The target was a bacterial DUF4258 domain-containing protein, or possibly one domain of it, with the sequence: MIKAIVLTRHAIVKMEERKIRFAWVEDAIRNPLWTEPEPRDTTAERRFARIGDHGGRMLRVVCVETDDTIRVITATFDRGARNPK

The starting design was a helical minibinder of 92 residues: QLNKAKIGKNGPEAQELAELLLYMIFDPPKSKEELEAGIKELKEALRKAKPHLNKEQKQIAADAIRMIAFELKPELAKIFRKHIPEMVSIVQ

Modelled complex:
């Protein structure tokens, strides 16, 4: 069973501001290149995906997974992110 | 484990507070105007959530409020820290 993705109010605002498409967020959530737990809140994590073939922009999605949903806290392009592999 | 208290499980007011705290930590305000709007929103969210939080969850919220200051640029952190005593008091 695939968990539903729920965008929080702040996530919607930031996605609009940053021109981040839902499909990119969904890809990062469902098929991340890698993930990192948040050190001070292990119920939250960062999921990363590369967007587009040009420039290799890295999208970082901060989310909280529950039993039935994945809630998106925010999303941003992270120019400093490195795939640890 | 502070992060496992899951403040947001206690209804919509607690959920909004939890999400706002996480949002401000992970995507903090970048300007004075954004910060001041965030502080106002955070104080209101704290007032609404307080009746729905147990003692442990109140401490988690207070700790999260303090964490936000470390994520802010120095000039914004200085402004935010002036509000910390009030915000912690609201949730206690």
């Amino acid at each position: 069973m695939i968990k539903a993705i729920v965008l929080t109010r702040h996530a919607i605002v930031k996605m609009e501001e940053r021109k981040i498409r839902f499909a990119w967020v969904e890809d990062a959530i469902r098929n991340p290149l890698w993930t990192e737990p948040e050190p001070r809140d292990t119920t939250a994590e960062r999921r990363f995906a590369r967007i587009g073939d040009h420039g290799g922009r890295m999208l970082r999605v901060v989310c909280v997974e529950t039993d039935d949903t994945i809630r998106v806290i925010t999303a941003t392009f992270d120019r400093g992110a490195r795939n640890p592999k | 484990q502070l992060n496992k208290a899951k403040i947001g499980k206690n209804g919509p007011e607690a959920q909004e507070l939890a999400e706002l705290l996480l949002y401000m930590i992970f995507d903090p305000p970048k300007s004075k105007e954004e910060l001041e709007a965030g502080i106002k929103e955070l104080k209101e969210a704290l007032r609404k959530a307080k009746p729905h939080l147990n003692k442990e969850q109140k401490q988690i919220a207070a700790d999260a409020i303090r964490m936000i200051a470390f994520e802010l640029k120095p000039e914004l952190a200085k402004i935010f820290r002036k509000h910390i005593p009030e915000m912690v008091s609201i949730v206690q």

The site on the target was rich in basic residues. Arg9, His10, Lys14 and Arg18 lay on a helical stretch next to the loop residue Thr8. Strands supplied the nonpolar Val62, Val64 and Ile73, along with Arg71 and Thr74, and a loop ran from Glu38 to Ala44. The binder faced this surface mainly with its second helix, supported by its third and fourth.

All structures and effects on binding described here were computed, and none was measured. Each mutant was made from, and compared with, the best design up to that point, called the reference.

Leu22Glu, in the binder's second helix, gave a large predicted loss. The leucine had rested against target Asp41 and Ile73, whereas the mutant could not be placed on the target with confidence. A carboxylate was probably ill suited to a position between another acid and a hydrocarbon side chain.

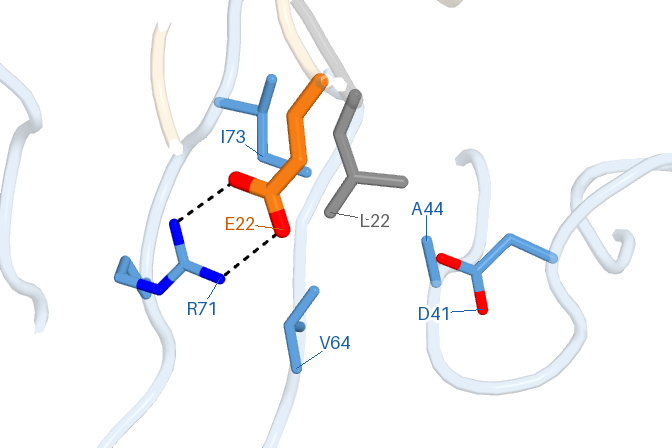
Leu22Glu, with the old side chain in gray, the new one in orange, and target residues including Asp41 and Ile73 in blue. Dashes in these pictures mark polar contacts in a single prediction; the discussion ignores those that don't recur across predictions.

Glu41Tyr, in the third helix, came out far behind in the prediction. The binder's glutamate had formed a salt bridge with target Arg9 and a hydrogen bond to target His10. No reliable binding mode emerged for the mutant, plausibly because a neutral phenol could not replace the charge pair.

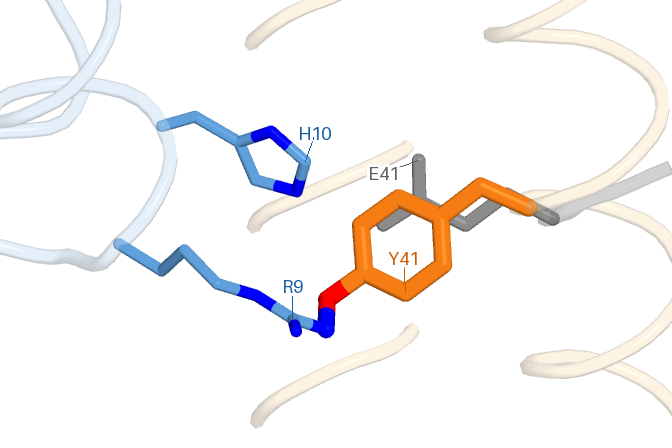
Glu41Tyr beside target Arg9 and His10.

Tyr23Glu, in the second helix, was expected to reduce affinity sharply. The aromatic ring had lain against target His10 and Lys14, and with glutamate in its place the arrangement of the complex became uncertain. An acid might seem a natural partner for these residues, but the result suggested that they were serving here as a surface to pack against.

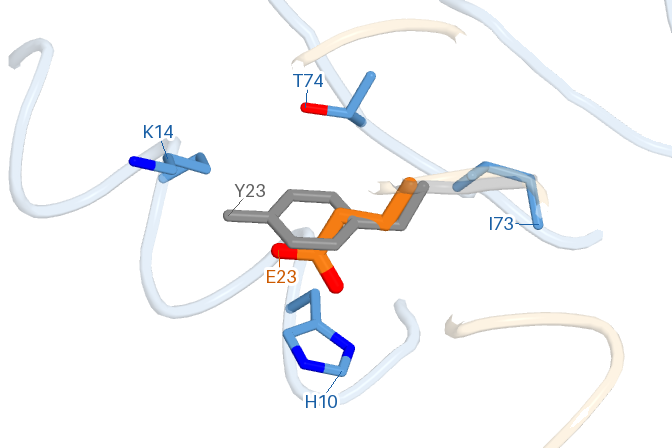
Tyr23Glu laid onto the earlier design's pose, with target His10, Lys14, Ile73 and Thr74.

Glu19Asp, one turn earlier in the same helix, produced a large predicted gain and became the reference. The aspartate kept the salt bridge to target Arg71 and the contact with Thr8, but no longer reached the target's Ile73. Elsewhere, a close approach between the positive charges of binder Lys30 and target Arg18 disappeared. Aspartate carries the same charge as glutamate on a shorter, less flexible arm, which may have fitted the distance to the arginine better.

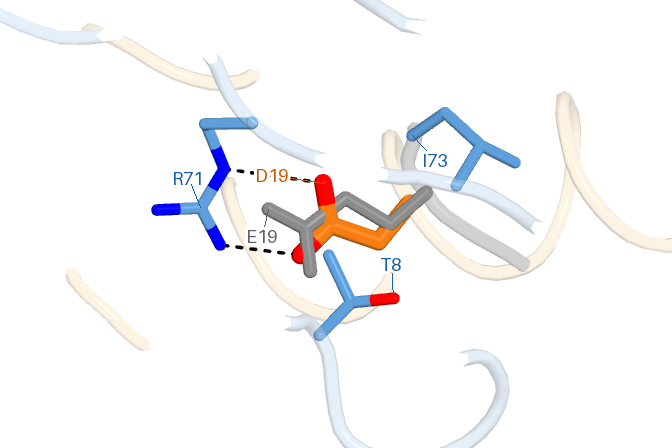
Glu19Asp among target Thr8, Arg71 and Ile73.

Tyr23Gly fell behind this new reference in the prediction. Where the ring had covered target His10 and Lys14, glycine only grazed His10 and Ile73. Binder Glu41 also lost its hydrogen bond to target His10, and binder Lys30 again approached target Arg18. Removing the side chain probably left a gap in the interface, and glycine's low helix propensity may have added to the cost.

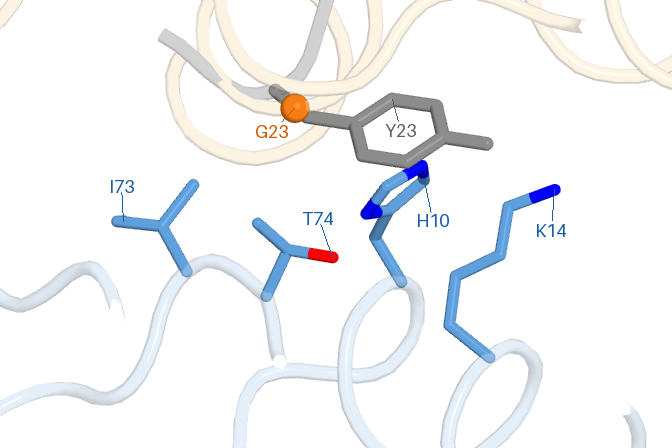
Tyr23Gly with target His10, Lys14, Ile73 and Thr74.

With Glu41Phe the predicted loss was large. The salt bridge to target Arg9 and the hydrogen bond to His10 both vanished, and the phenyl ring found no lasting partner on the target. Aromatic rings can stack on arginine and histidine, but no such interaction compensated here.

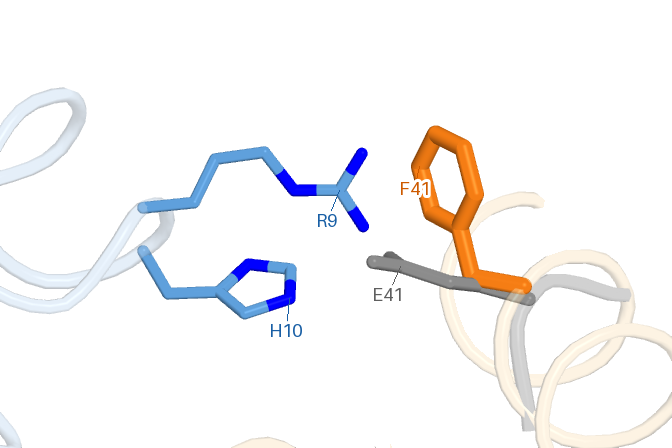
Glu41Phe with Arg9 and His10 of the target.

Phe70Tyr, in the fourth helix, was expected to reduce affinity. The phenylalanine had only brushed target Arg40, and the tyrosine made no consistent contact, while the like charges of binder Lys30 and target Arg18 drew together again. So marginal a contact did not readily explain the result, and the added hydroxyl may have acted indirectly.

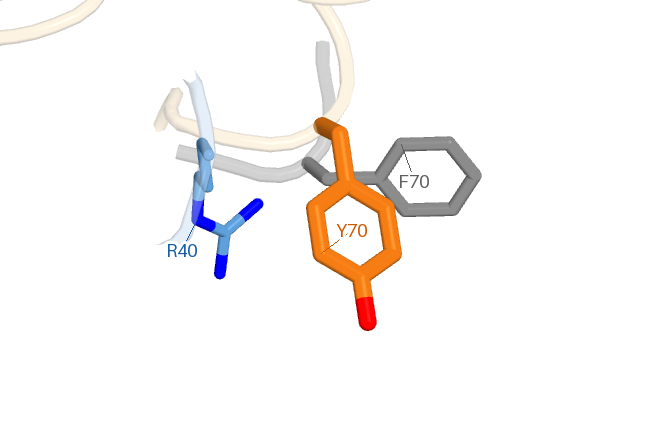
Phe70Tyr and target Arg40.

The charge reversal Glu41Arg left the design far behind the reference in the prediction. The binder's links to target Arg9 and His10 gave way to a positive charge close to Arg9, so that attraction presumably became repulsion. Binder Tyr23 also lost contact with target Lys14, and a new contact between binder Glu71 and target Arg40 did not make up the difference.

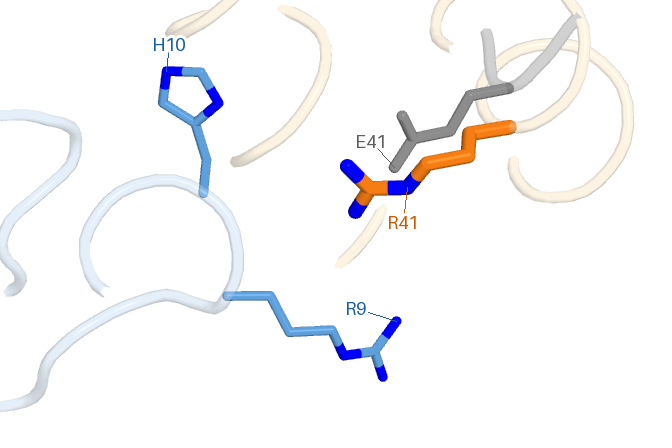
Glu41Arg next to target Arg9 and His10.

Lys4Leu, in the first helix, brought a predicted gain and was carried forward with Glu19Asp. The lysine had leaned on target Asp41, whereas the leucine made a hydrogen bond to that residue through its backbone. The binder's amino terminus also joined the interface: Gln1 met target Thr42, and Leu2 lay against target Asp41 while pairing backbone to backbone with target Arg40. The benefit therefore seemed to come from the way the whole segment settled along the target loop, more than from any contact of the new side chain.

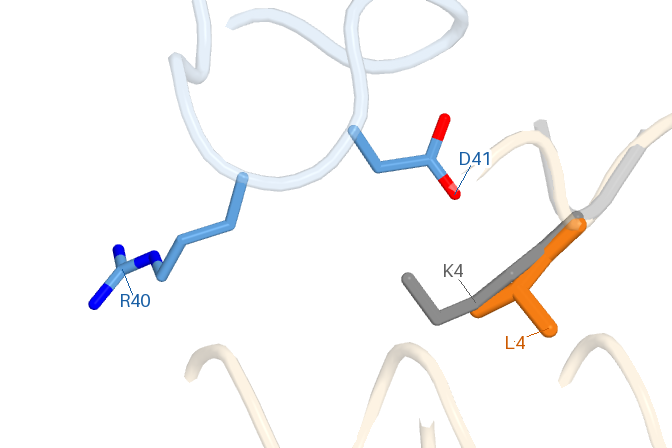
Lys4Leu beside target Arg40 and Asp41.

Asp19Lys was expected to reduce affinity greatly. It removed the acid that had touched target Thr8 and paired with target Arg71, and the mutant had no well-defined position on the target. Since both glutamate and aspartate had formed this salt bridge, the likely cause was a positive charge facing the arginine.

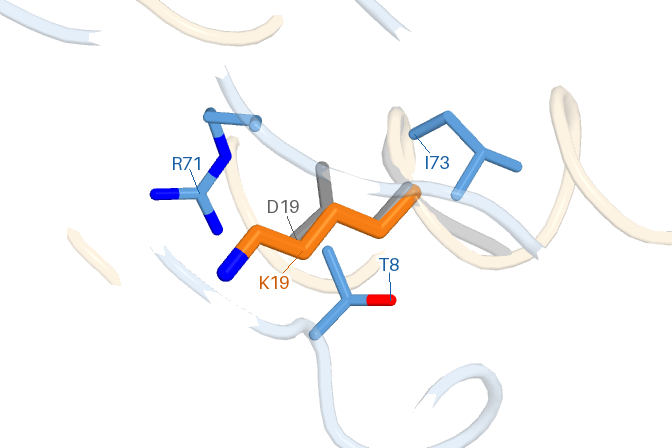
Asp19Lys superimposed on the earlier design's pose, with target Thr8, Arg71 and Ile73.

Glu41Tyr, now made in the reference carrying Leu4 and Asp19, again gave a large predicted loss. This time its contacts could be seen: the tyrosine lay against target Arg9 and His10 and made a hydrogen bond to Arg9. Elsewhere, binder Gln1 left target Thr42, and binder Glu34 no longer sat near the like charge of target Glu17. Taken with the phenylalanine and arginine mutants, this suggested that position 41 needed its negative charge, for which packing and a neutral hydrogen bond were poor substitutes.

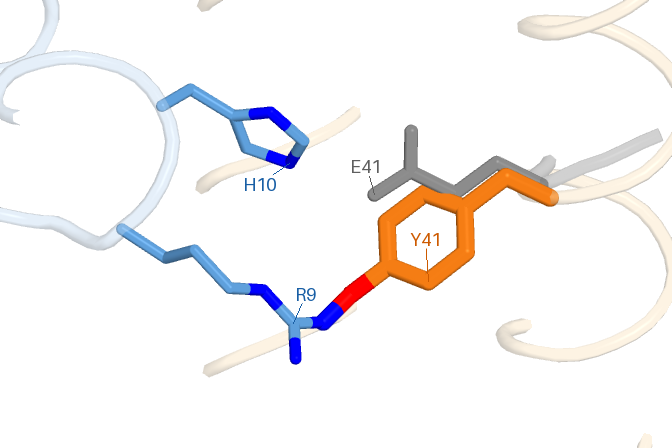
Glu41Tyr shown with the target's Arg9 and His10.

Tyr23Phe came out ahead in the prediction and was adopted into the reference. The ring stayed against target His10 and Lys14 and now met Thr74 as well. Loss of the hydroxyl may have let it sit more closely, or spared the cost of taking a polar group out of water. Either reading agreed with the glutamate and glycine mutants, which had lacked a broad nonpolar surface at this position.

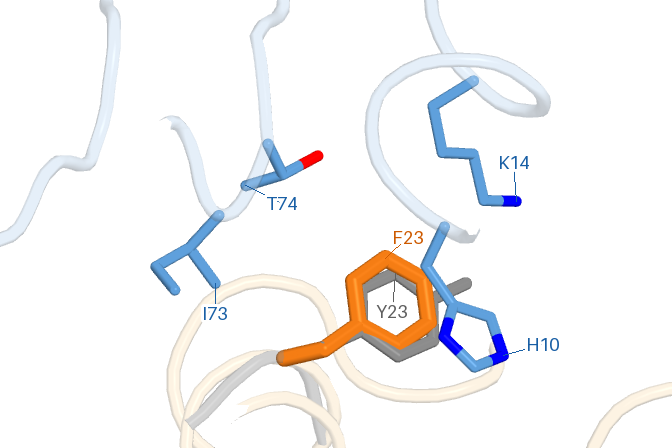
Tyr23Phe among target His10, Lys14, Ile73 and Thr74.

Met67Ile, in the fourth helix, left predicted affinity essentially unchanged and was not retained. Isoleucine rested on target Arg40 as methionine had. Binder Leu2 gained hydrogen bonding to target Thr42 and binder Phe26 reached target Asp41, while binder Glu71 ceased to pack against target Arg40. These rearrangements brought no net advantage.

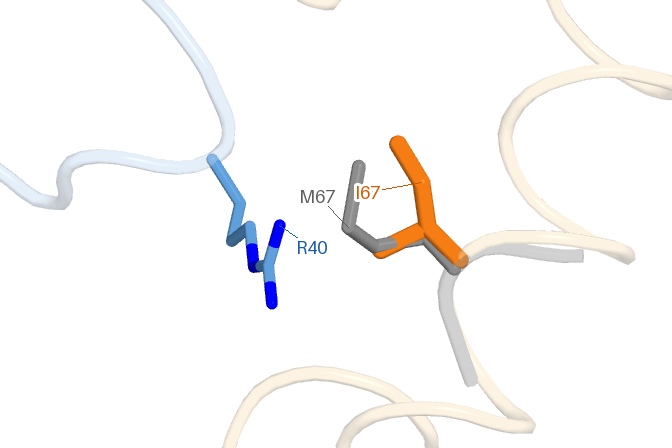
Met67Ile beside target Arg40.

Met67Glu also ran level with the reference in the prediction, so methionine stayed. The glutamate touched target Arg40 without forming a salt bridge, and binder Gln1 lost its contact with target Thr42. Merely placing an acid near an arginine was evidently not enough to create a useful ion pair.

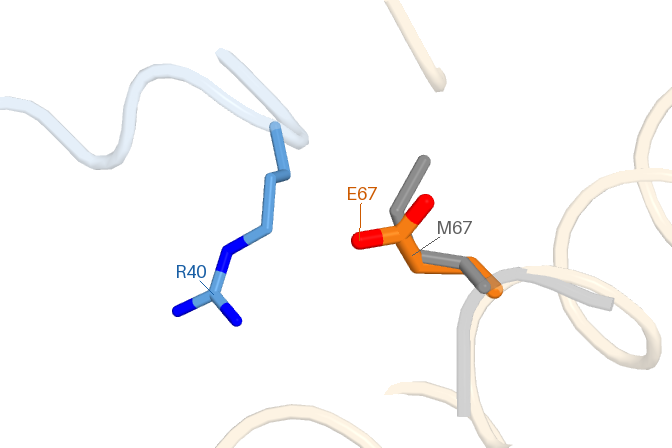
Met67Glu with Arg40 of the target.

Ala5Thr, in the first helix, gave neither a predicted gain nor a loss and was set aside. Threonine preserved the contact with target Thr43 and added a hydrogen bond to it, and the backbone of binder Leu2 bonded to target Thr42. New hydrogen bonds often just replace bonds to water, which could explain why these made little difference.

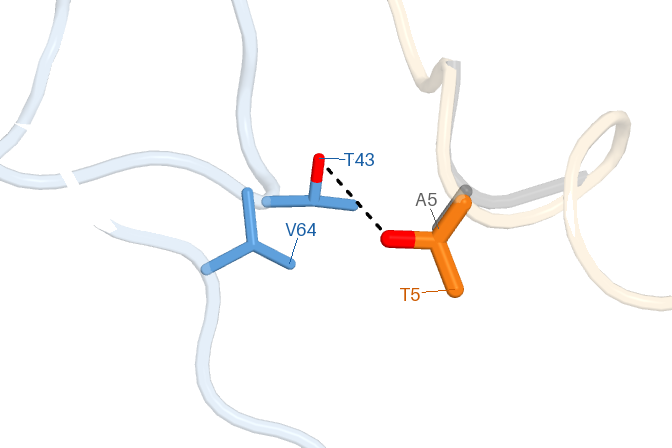
Ala5Thr with target Thr43 and Val64.

For Glu71Tyr, in the binder's fourth helix, the outcome was a predicted loss. In the reference this glutamate both lay against target Arg40 and formed a salt bridge with it, and tyrosine kept only the packing. A new backbone hydrogen bond between binder Leu2 and target Thr42 did not compensate, which suggested that the charge pair had been contributing.

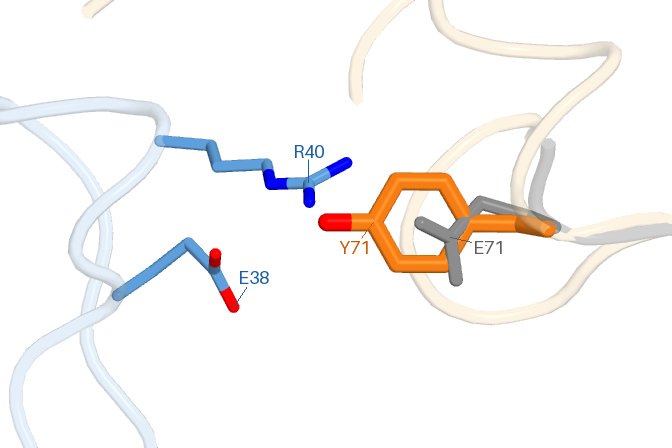
Glu71Tyr near target Glu38 and Arg40.

Asn3Arg, in the binder's amino-terminal loop, made no appreciable difference to predicted affinity, and the reference stood. Both side chains only skimmed target Asp41 and Thr43. The position was probably too loosely engaged for the added positive charge to profit from the nearby aspartate.

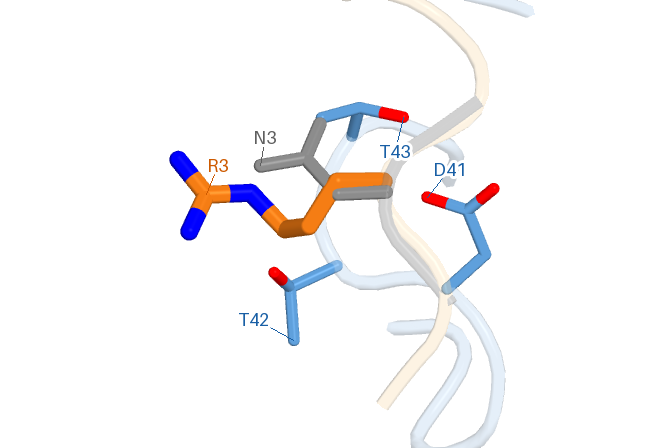
Asn3Arg alongside target Asp41, Thr42 and Thr43.

Phe26Val, at the end of the second helix, was expected to enhance affinity and became the reference. Phenylalanine had spanned target Glu38, Arg40, Ala44 and Val62, of which valine kept only Glu38 and Val62. Binder Glu71 also gave up its packing against target Arg40. In exchange, binder Gln1 reached target Asp41, and the backbone of binder Leu2 bonded to target Thr42. The smaller side chain may have let the target loop fit more comfortably. The bonds to Thr42 were unlikely to be the whole explanation, since they had also appeared in mutants with no predicted gain.

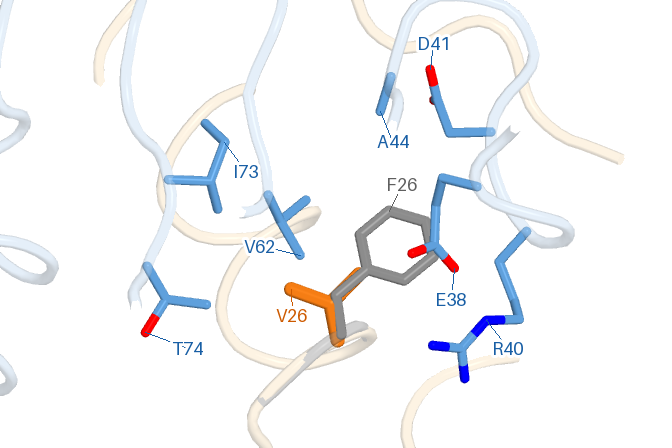
Phe26Val with target residues including Glu38, Arg40, Ala44 and Val62.

Ile25Ala, in the same helix, came out about even in the prediction and was not kept. The isoleucine had rested on target Arg40, which alanine scarcely reached. The contact of binder Gln1 with target Asp41 and the bonds from binder Leu2 to target Thr42 also disappeared, so these interactions appeared dispensable.

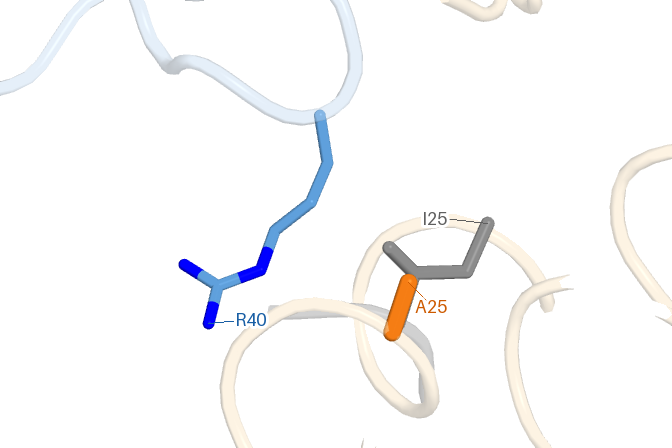
Ile25Ala and target Arg40.

The best design of the series combined Lys4Leu, Glu19Asp, Tyr23Phe and Phe26Val. It came out far ahead of the starting design in the prediction, with a confidently modelled interface, and had the sequence: QLNLAKIGKNGPEAQELADLLLFMIVDPPKSKEELEAGIKELKEALRKAKPHLNKEQKQIAADAIRMIAFELKPELAKIFRKHIPEMVSIVQ

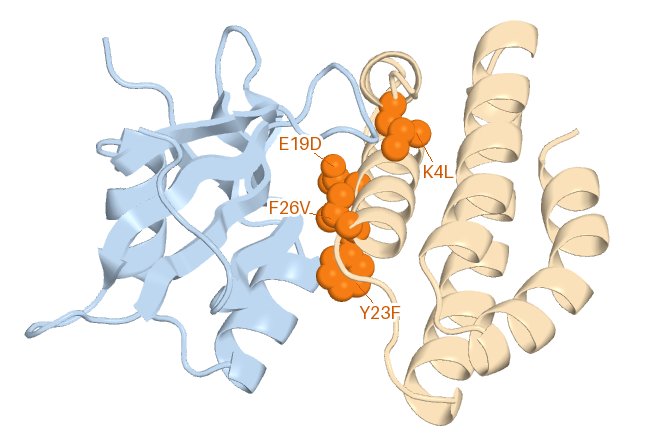
The whole final complex, with the target in pale blue, the binder in pale orange and the side chains that differ from the start as orange spheres.

Against this target, the predictions favored a binder with well-placed acids around a closely fitting nonpolar center. The clearest preferences were for glutamate at binder position 41, facing target Arg9 and His10, and for an acid at position 19, facing target Arg71, where aspartate was much preferred to glutamate. Binder Glu71 appeared to make a smaller contribution through target Arg40. Binder Glu16, Asp27 and Glu34 paired with target Arg9, Arg18 and Lys14, respectively, although their importance was not tested.

In the center, the predictions favored leucine at binder position 22 against target Ile73, phenylalanine at 23 against target His10, Lys14 and Thr74, and the compact valine at 26 against target Glu38 and Val62. Leucine was preferred to lysine at binder position 4, with the amino terminus lying along the target loop, and phenylalanine to tyrosine at 70. Binder positions 3, 5, 25 and 67 tolerated the substitutions tried. The changes to avoid, as judged by predicted affinity, were a positive charge at binder position 19 or 41, an aromatic ring in place of the acid at 41 or 71, an acid at 22 or 23, and removal of the side chain at 23.